# A minibinder against a DUF3368 domain-containing protein

The starting design is a 78-residue minibinder that rests two of its helices and a loop against a DUF3368 domain-containing protein from Thermoprotei. All structures and binding effects here are model predictions, and experiments might show something different.

Target sequence: MRRAVVNSSPLIYLSKIHALHLLTRVFDEVLIPQAVYGEVVSRGLERGYRDAVRVKEAVERGEILVQDAPQREVERILRNFPELDPGEAEVLALALRLGATVVVDERAARLAARSLGLEPHGTLYILIAATKRKVIDAEEALKMLDKLVNENFRVSAEVLRKARAELEALVKEG

Starting binder: DLNPTEEEADKAFEVSAKFSEDFVEKHGYTPEAMRKEFKKQLAKSKYTKRQKRVYLKAMNPVFEILGLPPIKSSEVVQ

The predicted pose of the binder on its target:
């Protein structure tokens, strides 16, 4: 059973490009802590964002589970990694409790996850993994990558280049 | 009185991340064994006394989060 705890950025961007469903095709269980739900859904609904509506609906359908992070561990993380925001700390704390993969885009959060022995991945990994599992074909994944760029998804040029190259290689395979 | 520079702290954080990642890939998720291996590698390393203290400052927070005791300077600096 492969579980993932997902941060705000991957939720927002996958929802913006209508690819939120890929999370449940890549992972057997998809969880978010309360802070991430509040940031993405509660604040997004106040601002009328359609991506927030889609995330809320996924939670209502049981495709994304909201689960409280263990607050003692959250406090330890924030004390020891003060550059992380509370949502990131909740993601890491919940993932430690569950032995889950973390889906986070921010460099500091990814480095903290690695230091803790967790397996971090970003939004682009979801596209690549879904393609390797034949959930989408590589041409579809490349179009989704373009949509992420058009939505101002921020990632280093090196990470973007690597992701594109990997997807292009998968086009050749099939 | 240890005050790492920003460059020292950033490097130590990346080294800590690399160590934990490599350890878990090779041995699986075993925090107690990870701490023991980190202590052993750091004690045997050719790093300076200052470098060892900087790496401890970066990695002991990880052990705290994982519910493990910190590694004392005296155990690795010689």
């Amino acid at each position: 059973m492969r579980r993932a705890v997902v941060n705000s950025s991957p939720l927002i961007y996958l929802s913006k490009i209508h690819a939120l469903h890929l999370l449940t095709r890549v992972f057997d269980e998809v969880l978010i802590p309360q802070a991430v739900y509040g940031e993405v859904v509660s604040r997004g609904l106040e601002r009328g964002y359609r991506d927030a509506v889609r995330v809320k609906e996924a939670v209502e359908r049981g495709e994304i589970l909201v689960q409280d992070a263990p607050q003692r561990e959250v406090e330890r993380i924030l004390r020891n990694f003060p550059e992380l925001d509370p949502g990131e700390a909740e993601v890491l704390a919940l993932a430690l409790r569950l032995g889950a993969t973390v889906v986070v885009d921010e460099r500091a959060a990814r480095l903290a996850a690695r230091s803790l022995g967790l397996e971090p991945h970003g939004t682009l990994y979801i596209l690549i993994a879904a393609t390797k599992r034949k959930v989408i074909d590589a041409e579809e994944a490349l179009k989704m990558l373009d949509k992420l760029v058009n939505e101002n998804f921020r990632v280093s040029a090196e990470v973007l280049r690597k992701a594109r190259a990997e997807l292009e290689a998968l086009v050749k395979e099939g | 009185d240890l005050n790492p520079t920003e460059e020292e702290a950033d490097k130590a954080f990346e080294v800590s991340a690399k160590f934990s990642e490599d350890f878990v890939e090779k041995h699986g998720y075993t925090p107690e064994a990870m701490r023991k291996e980190f202590k052993k590698q750091l004690a045997k390393s050719k790093y300076t006394k200052r470098q060892k203290r900087v790496y401890l400052k970066a990695m002991n927070p990880v052990f705290e989060i994982l519910g493990l005791p910190p590694i004392k300077s005296s155990e690795v600096v010689q």

On the binder's helix 1, Phe13 lies against the target's Phe81, Leu111 and Ala112, while Glu14 and Glu21 form salt bridges with the target's Arg107 and Arg114. The binder's Ala17, Ser20, Val24 and loop residue Tyr29 follow the target stretch from Arg114 to Gly117. Helix 3 contributes Pro61, Val62, Glu64, Ile65 and Leu66, which between them meet target residues from Arg76 to Phe81, along with Ser115 and Leu116.

Each candidate makes one change to the binder and is compared with the reference, the best design up to that point.

## Helix 1 and the loop

Problem: What does Glu21Pro do in helix 1?

Solution: Computed binding goes down sharply. Glu21 forms a salt bridge with the target's Arg114, whereas the proline candidate cannot be placed reliably on the target. Proline removes the charge and lacks the backbone NH that a helix uses for hydrogen bonding, and either could contribute.

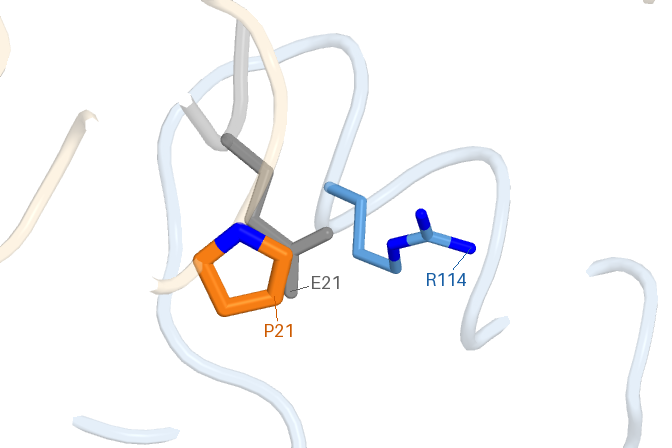
Glu21Pro, laid onto the earlier design's pose near Arg114, with the old side chain gray, the new one orange and target residues blue. Each close-up shows one of several predicted models, with close polar atoms joined by dashes; the text counts only contacts that most of the models share.

Problem: How does Ala17Met fare in the same helix?

Solution: It brings a steep fall in computed binding. Ala17 sits against the target's Arg114, and with methionine the predicted pose becomes uncertain. A long side chain may be hard to fit where a single methyl group lies against the target.

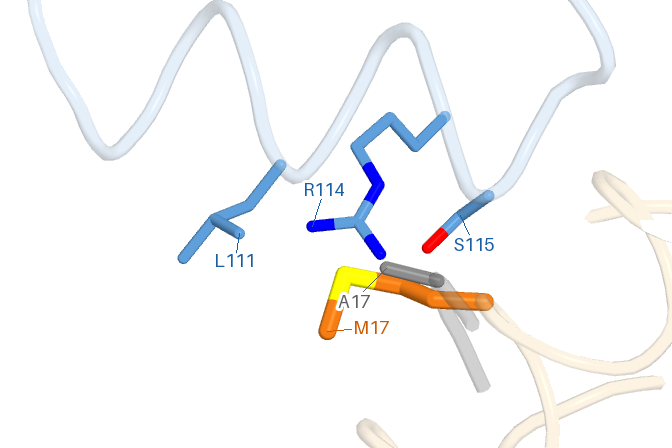
Ala17Met with the target's Leu111, Arg114 and Ser115.

Problem: What follows from Tyr29Phe in the loop?

Solution: Computed binding goes up, and this candidate becomes the reference. Tyr29 touches the target's Gly117, while phenylalanine reaches Leu96 as well. The binder's Leu66 also gains contact with Leu96, and its Glu14 gains a salt bridge with Arg114. A ring without a hydroxyl plausibly suits this nonpolar patch better.

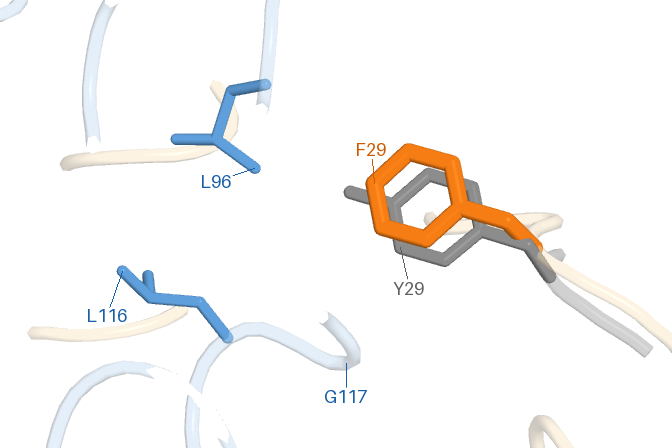
Tyr29Phe with the target's Leu96, Leu116 and Gly117.

Problem: What is the effect of Phe13Leu in helix 1?

Solution: Computed binding rises, so Leu13 joins Phe29 in the reference. The phenylalanine rests on the target's Phe81 and Leu111, yet leucine only grazes Ser115, and the binder's Leu66 loses contact with Leu96. The contacts do not explain the gain, though a smaller side chain may let the helix settle more easily.

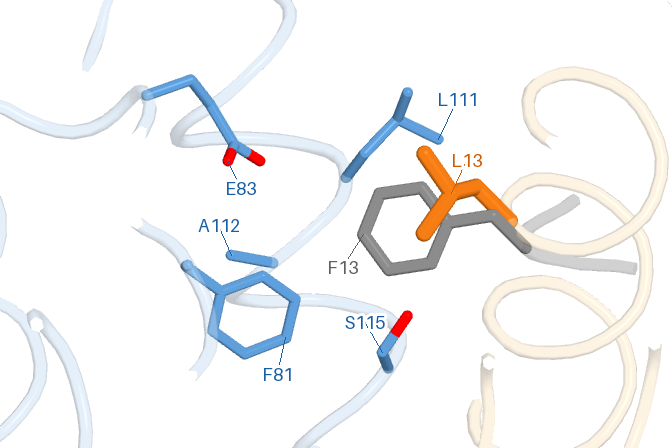
Phe13Leu with the target's Phe81, Leu111, Ala112 and Ser115.

Problem: How does helix 1 respond to Ala17Arg?

Solution: Computed binding drops heavily. Where alanine meets the target's Arg114, arginine also reaches Leu111 and Ser115, but it brings a positive charge close to that of Arg114. Repulsion may add to the problem of bulk that methionine suggests.

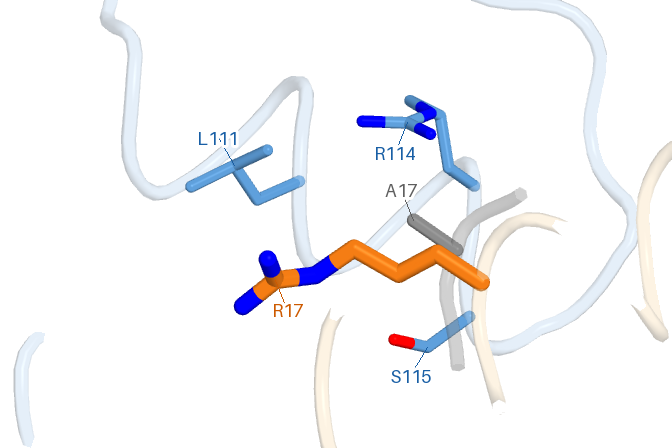
Ala17Arg with the target's Leu111, Arg114 and Ser115.

## Helix 3 and the middle of helix 1

Problem: What happens with Glu64Met in helix 3?

Solution: Computed binding goes down, and the reference keeps its glutamate. Glu64 makes a salt bridge with the target's Arg79 and a hydrogen bond to Asn80, while methionine only brushes Arg76. A nonpolar side chain is probably a poor match for these polar neighbors.

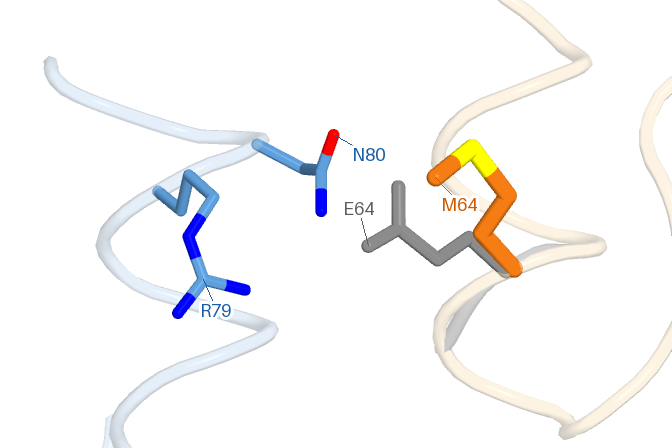
Glu64Met with the target's Arg79 and Asn80.

Problem: Where does Ala17Leu leave the design?

Solution: Computed binding ends up far lower. Leucine keeps alanine's contact with the target's Arg114 and adds Ser115. However, the binder's Ser20 stops packing against Ser115, and its Glu14 loses the salt bridge with Arg114. The extra volume may disturb how the neighboring helical turns sit.

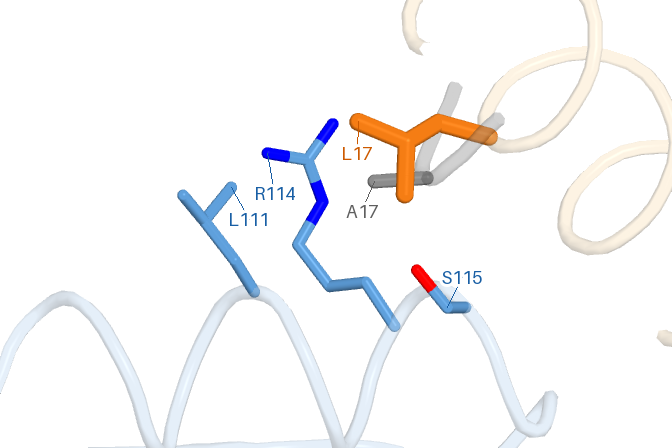
Ala17Leu with the target's Leu111, Arg114 and Ser115.

Problem: What comes of Ile65Met in helix 3?

Solution: The result is a large decline in computed binding. Ile65 nestles among the target's Arg76, Ile77, Asn80, Phe81 and Leu116, and methionine loses Asn80 and Phe81. The binder's Glu14 also parts from Arg114. New polar links, from the binder's Asp10 to Arg107 and from the backbone at positions 17 and 64 to Ser115 and Arg76, do not compensate. Isoleucine's branched shape seems to fit this hollow better than a flexible chain.

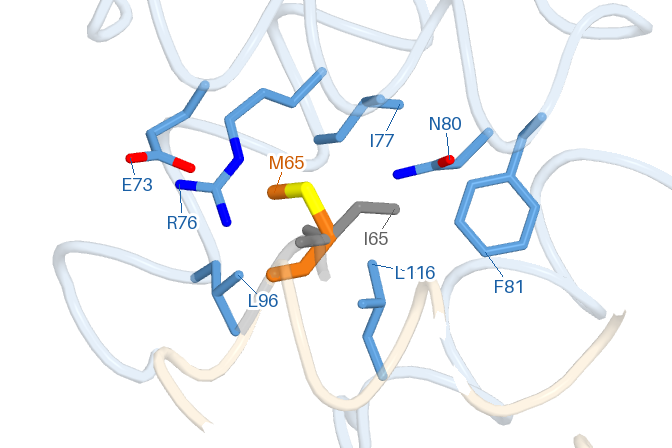
Ile65Met with the target's Arg76, Ile77, Asn80, Phe81 and Leu116.

Problem: What does Ile65Asn do at that position?

Solution: Computed binding goes down a long way. Isoleucine's snug seat gives way to a complex with no dependable pose. Asparagine is short and polar, so it is probably ill suited to the target's nonpolar Ile77, Phe81 and Leu116.

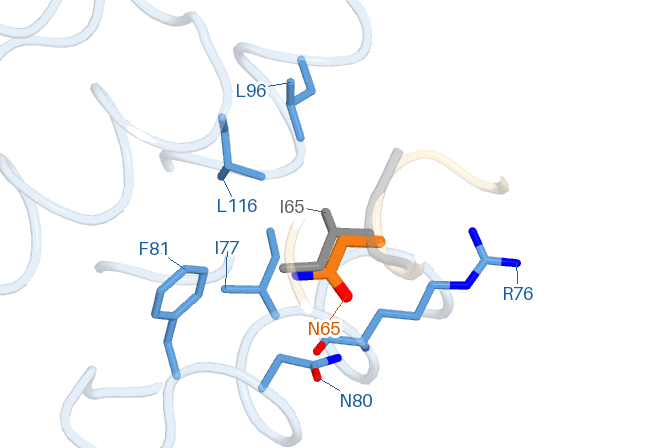
Ile65Asn, laid onto the earlier design's pose, with the target's Ile77, Asn80, Phe81 and Leu116.

## The loop and the face opposite Arg114

Problem: How does Phe29Leu compare in the loop?

Solution: Computed binding falls far below that of the reference. Phe29 lies against the target's Leu96 and Gly117, whereas leucine makes only glancing contact with these and Leu116. Elsewhere the binder's Leu13 picks up Leu111 and its Leu66 picks up Leu96, without making up the loss. The position seems to need a ring's reach and flat surface as well as nonpolar character.

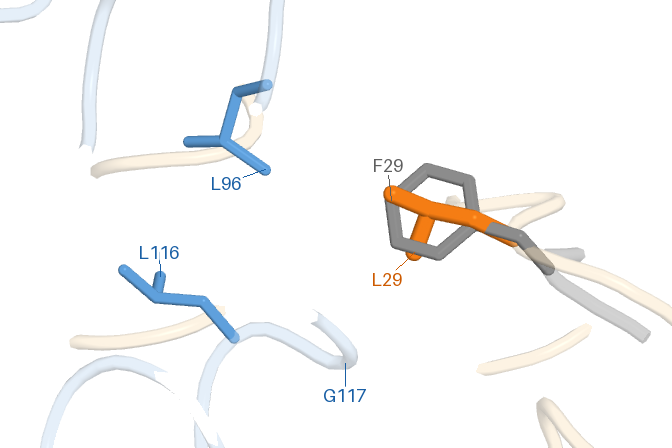
Phe29Leu with the target's Leu96, Leu116 and Gly117.

Problem: What does Glu14Ile bring to helix 1?

Solution: It lowers computed binding greatly. In the reference, Glu14 pairs with the target's Arg114, while isoleucine scarcely reaches Arg107. An acid likely suits a spot within range of two arginines, and isoleucine is also less favorable in a helix.

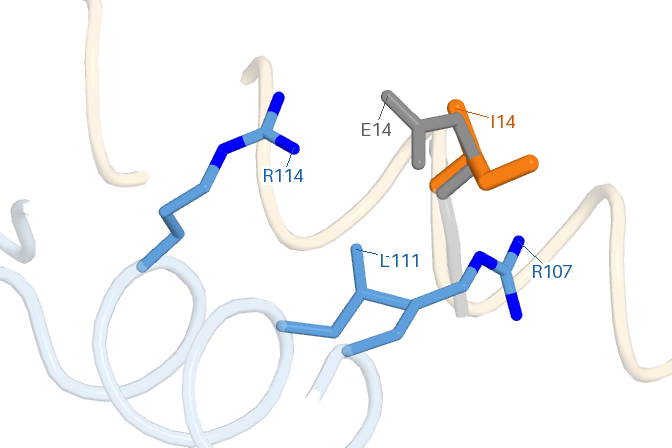
Glu14Ile with the target's Arg107, Leu111 and Arg114.

Problem: What is the outcome of Glu21Tyr?

Solution: Down goes computed binding, by a wide margin. Tyrosine trades the salt bridge with the target's Arg114 for a faint touch, and the binder's Glu14 loses its bridge to that arginine too. Since tyrosine and proline both remove the acid, negative charge appears to matter at position 21.

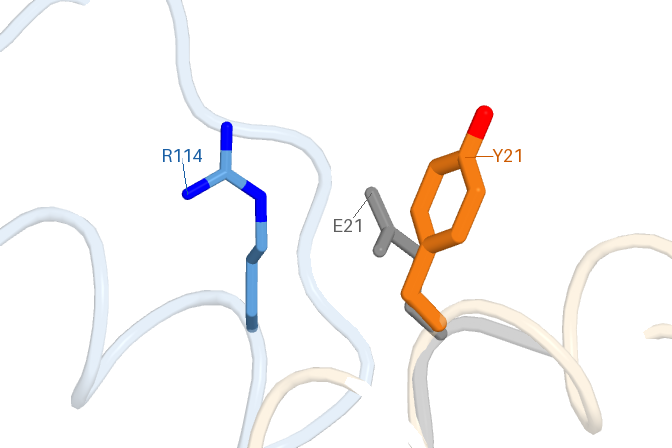
Glu21Tyr with the target's Arg114.

Problem: How does the design take Ala17Gly?

Solution: Computed binding is much reduced. Alanine rests on the target's Arg114, but glycine hardly meets Arg114 or Ser115, although the binder's Leu66 regains Leu96. The methyl group probably provides both close packing and helix stability, so being small is not enough.

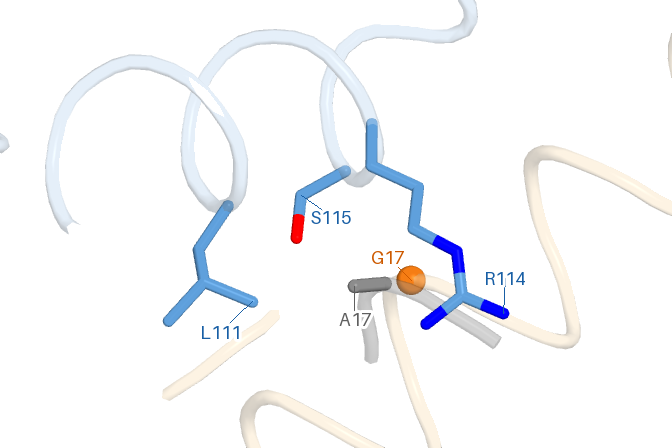
Ala17Gly with the target's Leu111, Arg114 and Ser115.

## The helices around Asn80, Phe81 and Leu111

Problem: What does Glu64Lys do in helix 3?

Solution: Computed binding holds roughly steady, and Glu64 stays in the reference. Lysine gives up the salt bridge with the target's Arg79 and the hydrogen bond to Asn80, and simply lies against Asn80. The bridge therefore looks dispensable. Taken with methionine, this suggests that polarity matters more here than the sign of the charge.

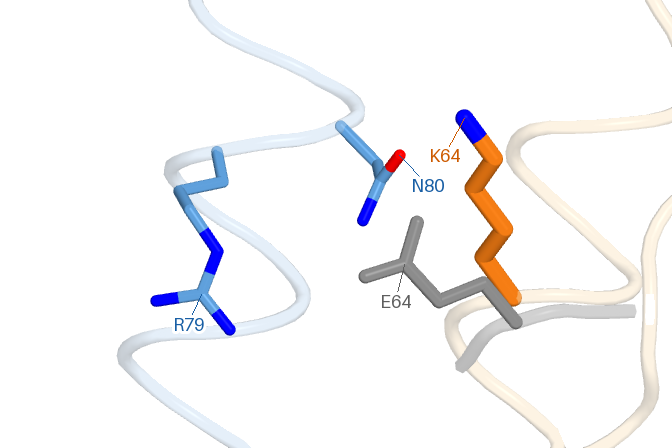
Glu64Lys with the target's Arg79 and Asn80.

Problem: What results from Pro61Gly in helix 3?

Solution: Computed binding goes up, making this candidate the reference. Proline presses on the target's Asn80, which glycine only skims. Meanwhile the binder's Leu13 gains Phe81 and Leu111, and its Asp10 forms a salt bridge with Arg107, though Glu14 loses the one with Arg114. Removing the rigid ring may let both helices find a better seat.

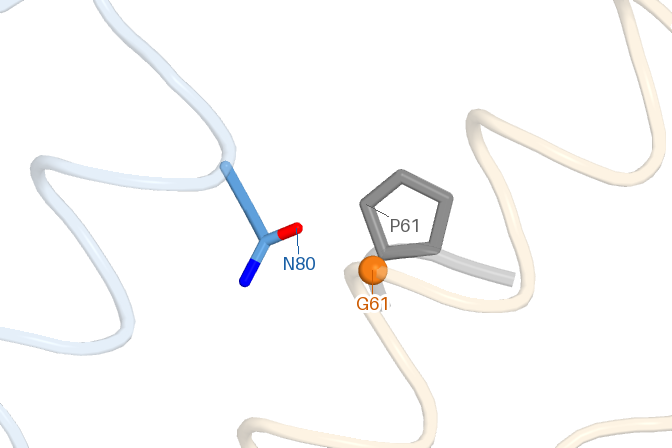
Pro61Gly with the target's Asn80.

Problem: How does Leu13His fare in helix 1?

Solution: There is little change in computed binding, and leucine is retained. Leu13 now contacts the target's Phe81 and Leu111, while histidine keeps only Phe81. The position apparently tolerates a moderately sized polar ring.

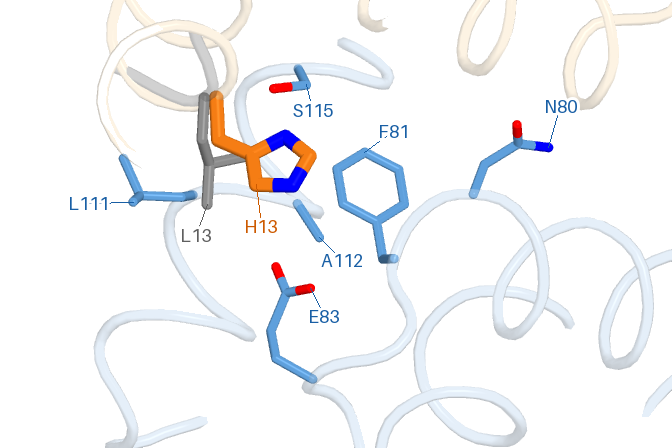
Leu13His with the target's Phe81, Leu111, Ala112 and Ser115.

Problem: What happens with Ala17Glu?

Solution: Computed binding goes down steeply. Like alanine in this reference, glutamate lies against the target's Leu111 and Arg114 and makes a backbone hydrogen bond to Ser115. It even adds a salt bridge with Arg114, while the binder's Leu66 loses Leu96. These contacts hardly explain so large a drop, but the other bulky replacements suggest that size outweighs a matching charge.

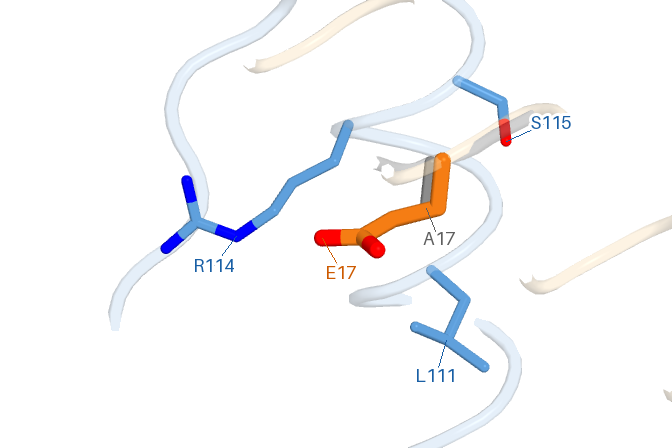
Ala17Glu with the target's Leu111, Arg114 and Ser115.

Problem: What is the effect of Leu13Ile?

Solution: Computed binding stays about level, so the change is not carried forward. Isoleucine keeps the target's Leu111 but loses Phe81. The binder's Phe29 picks up Leu96, while its Asp10 loses the salt bridge with Arg107. As with histidine, the exact shape at position 13 seems to matter little.

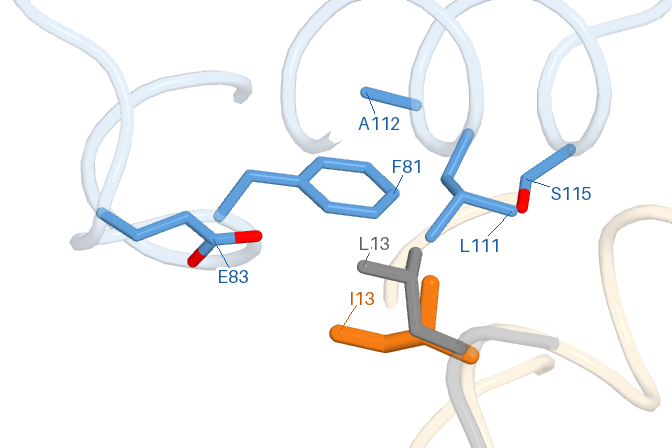
Leu13Ile with the target's Phe81, Leu111, Ala112 and Ser115.

## The whole interface

The best design combines Tyr29Phe, Phe13Leu and Pro61Gly. Its computed binding is far above that of the starting design, and its interface is predicted with confidence.

Final binder: DLNPTEEEADKALEVSAKFSEDFVEKHGFTPEAMRKEFKKQLAKSKYTKRQKRVYLKAMNGVFEILGLPPIKSSEVVQ

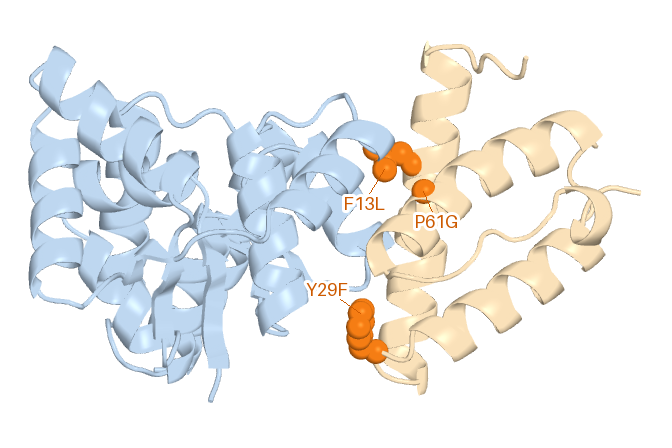
The final complex, with the target pale blue, the binder pale orange and the side chains that differ from the start as orange spheres.

On helix 1, the predictions favor alanine at binder position 17, close against the target's Leu111, Arg114 and Ser115, with acids at 14 and 21 to meet Arg107 and Arg114. Position 13, facing Phe81 and Leu111, is more forgiving: leucine improves on phenylalanine, and histidine or isoleucine does about as well as leucine.

In the loop, they favor phenylalanine at 29, beside the target's Gly117 and Leu96. On helix 3, they favor isoleucine at 65 against Ile77, Phe81 and Leu116, glycine over proline at 61, and a polar side chain at 64. The binder's Asp10, Ser20, Val24, Val62 and Leu66 also make contacts, but no candidate tests them.

The predictions argue against bulk or glycine at 17, removing the acids at 14 and 21, leucine at 29, methionine at 64, and methionine or asparagine at 65. Against this target, a close fit appears to count for more than an added contact or salt bridge.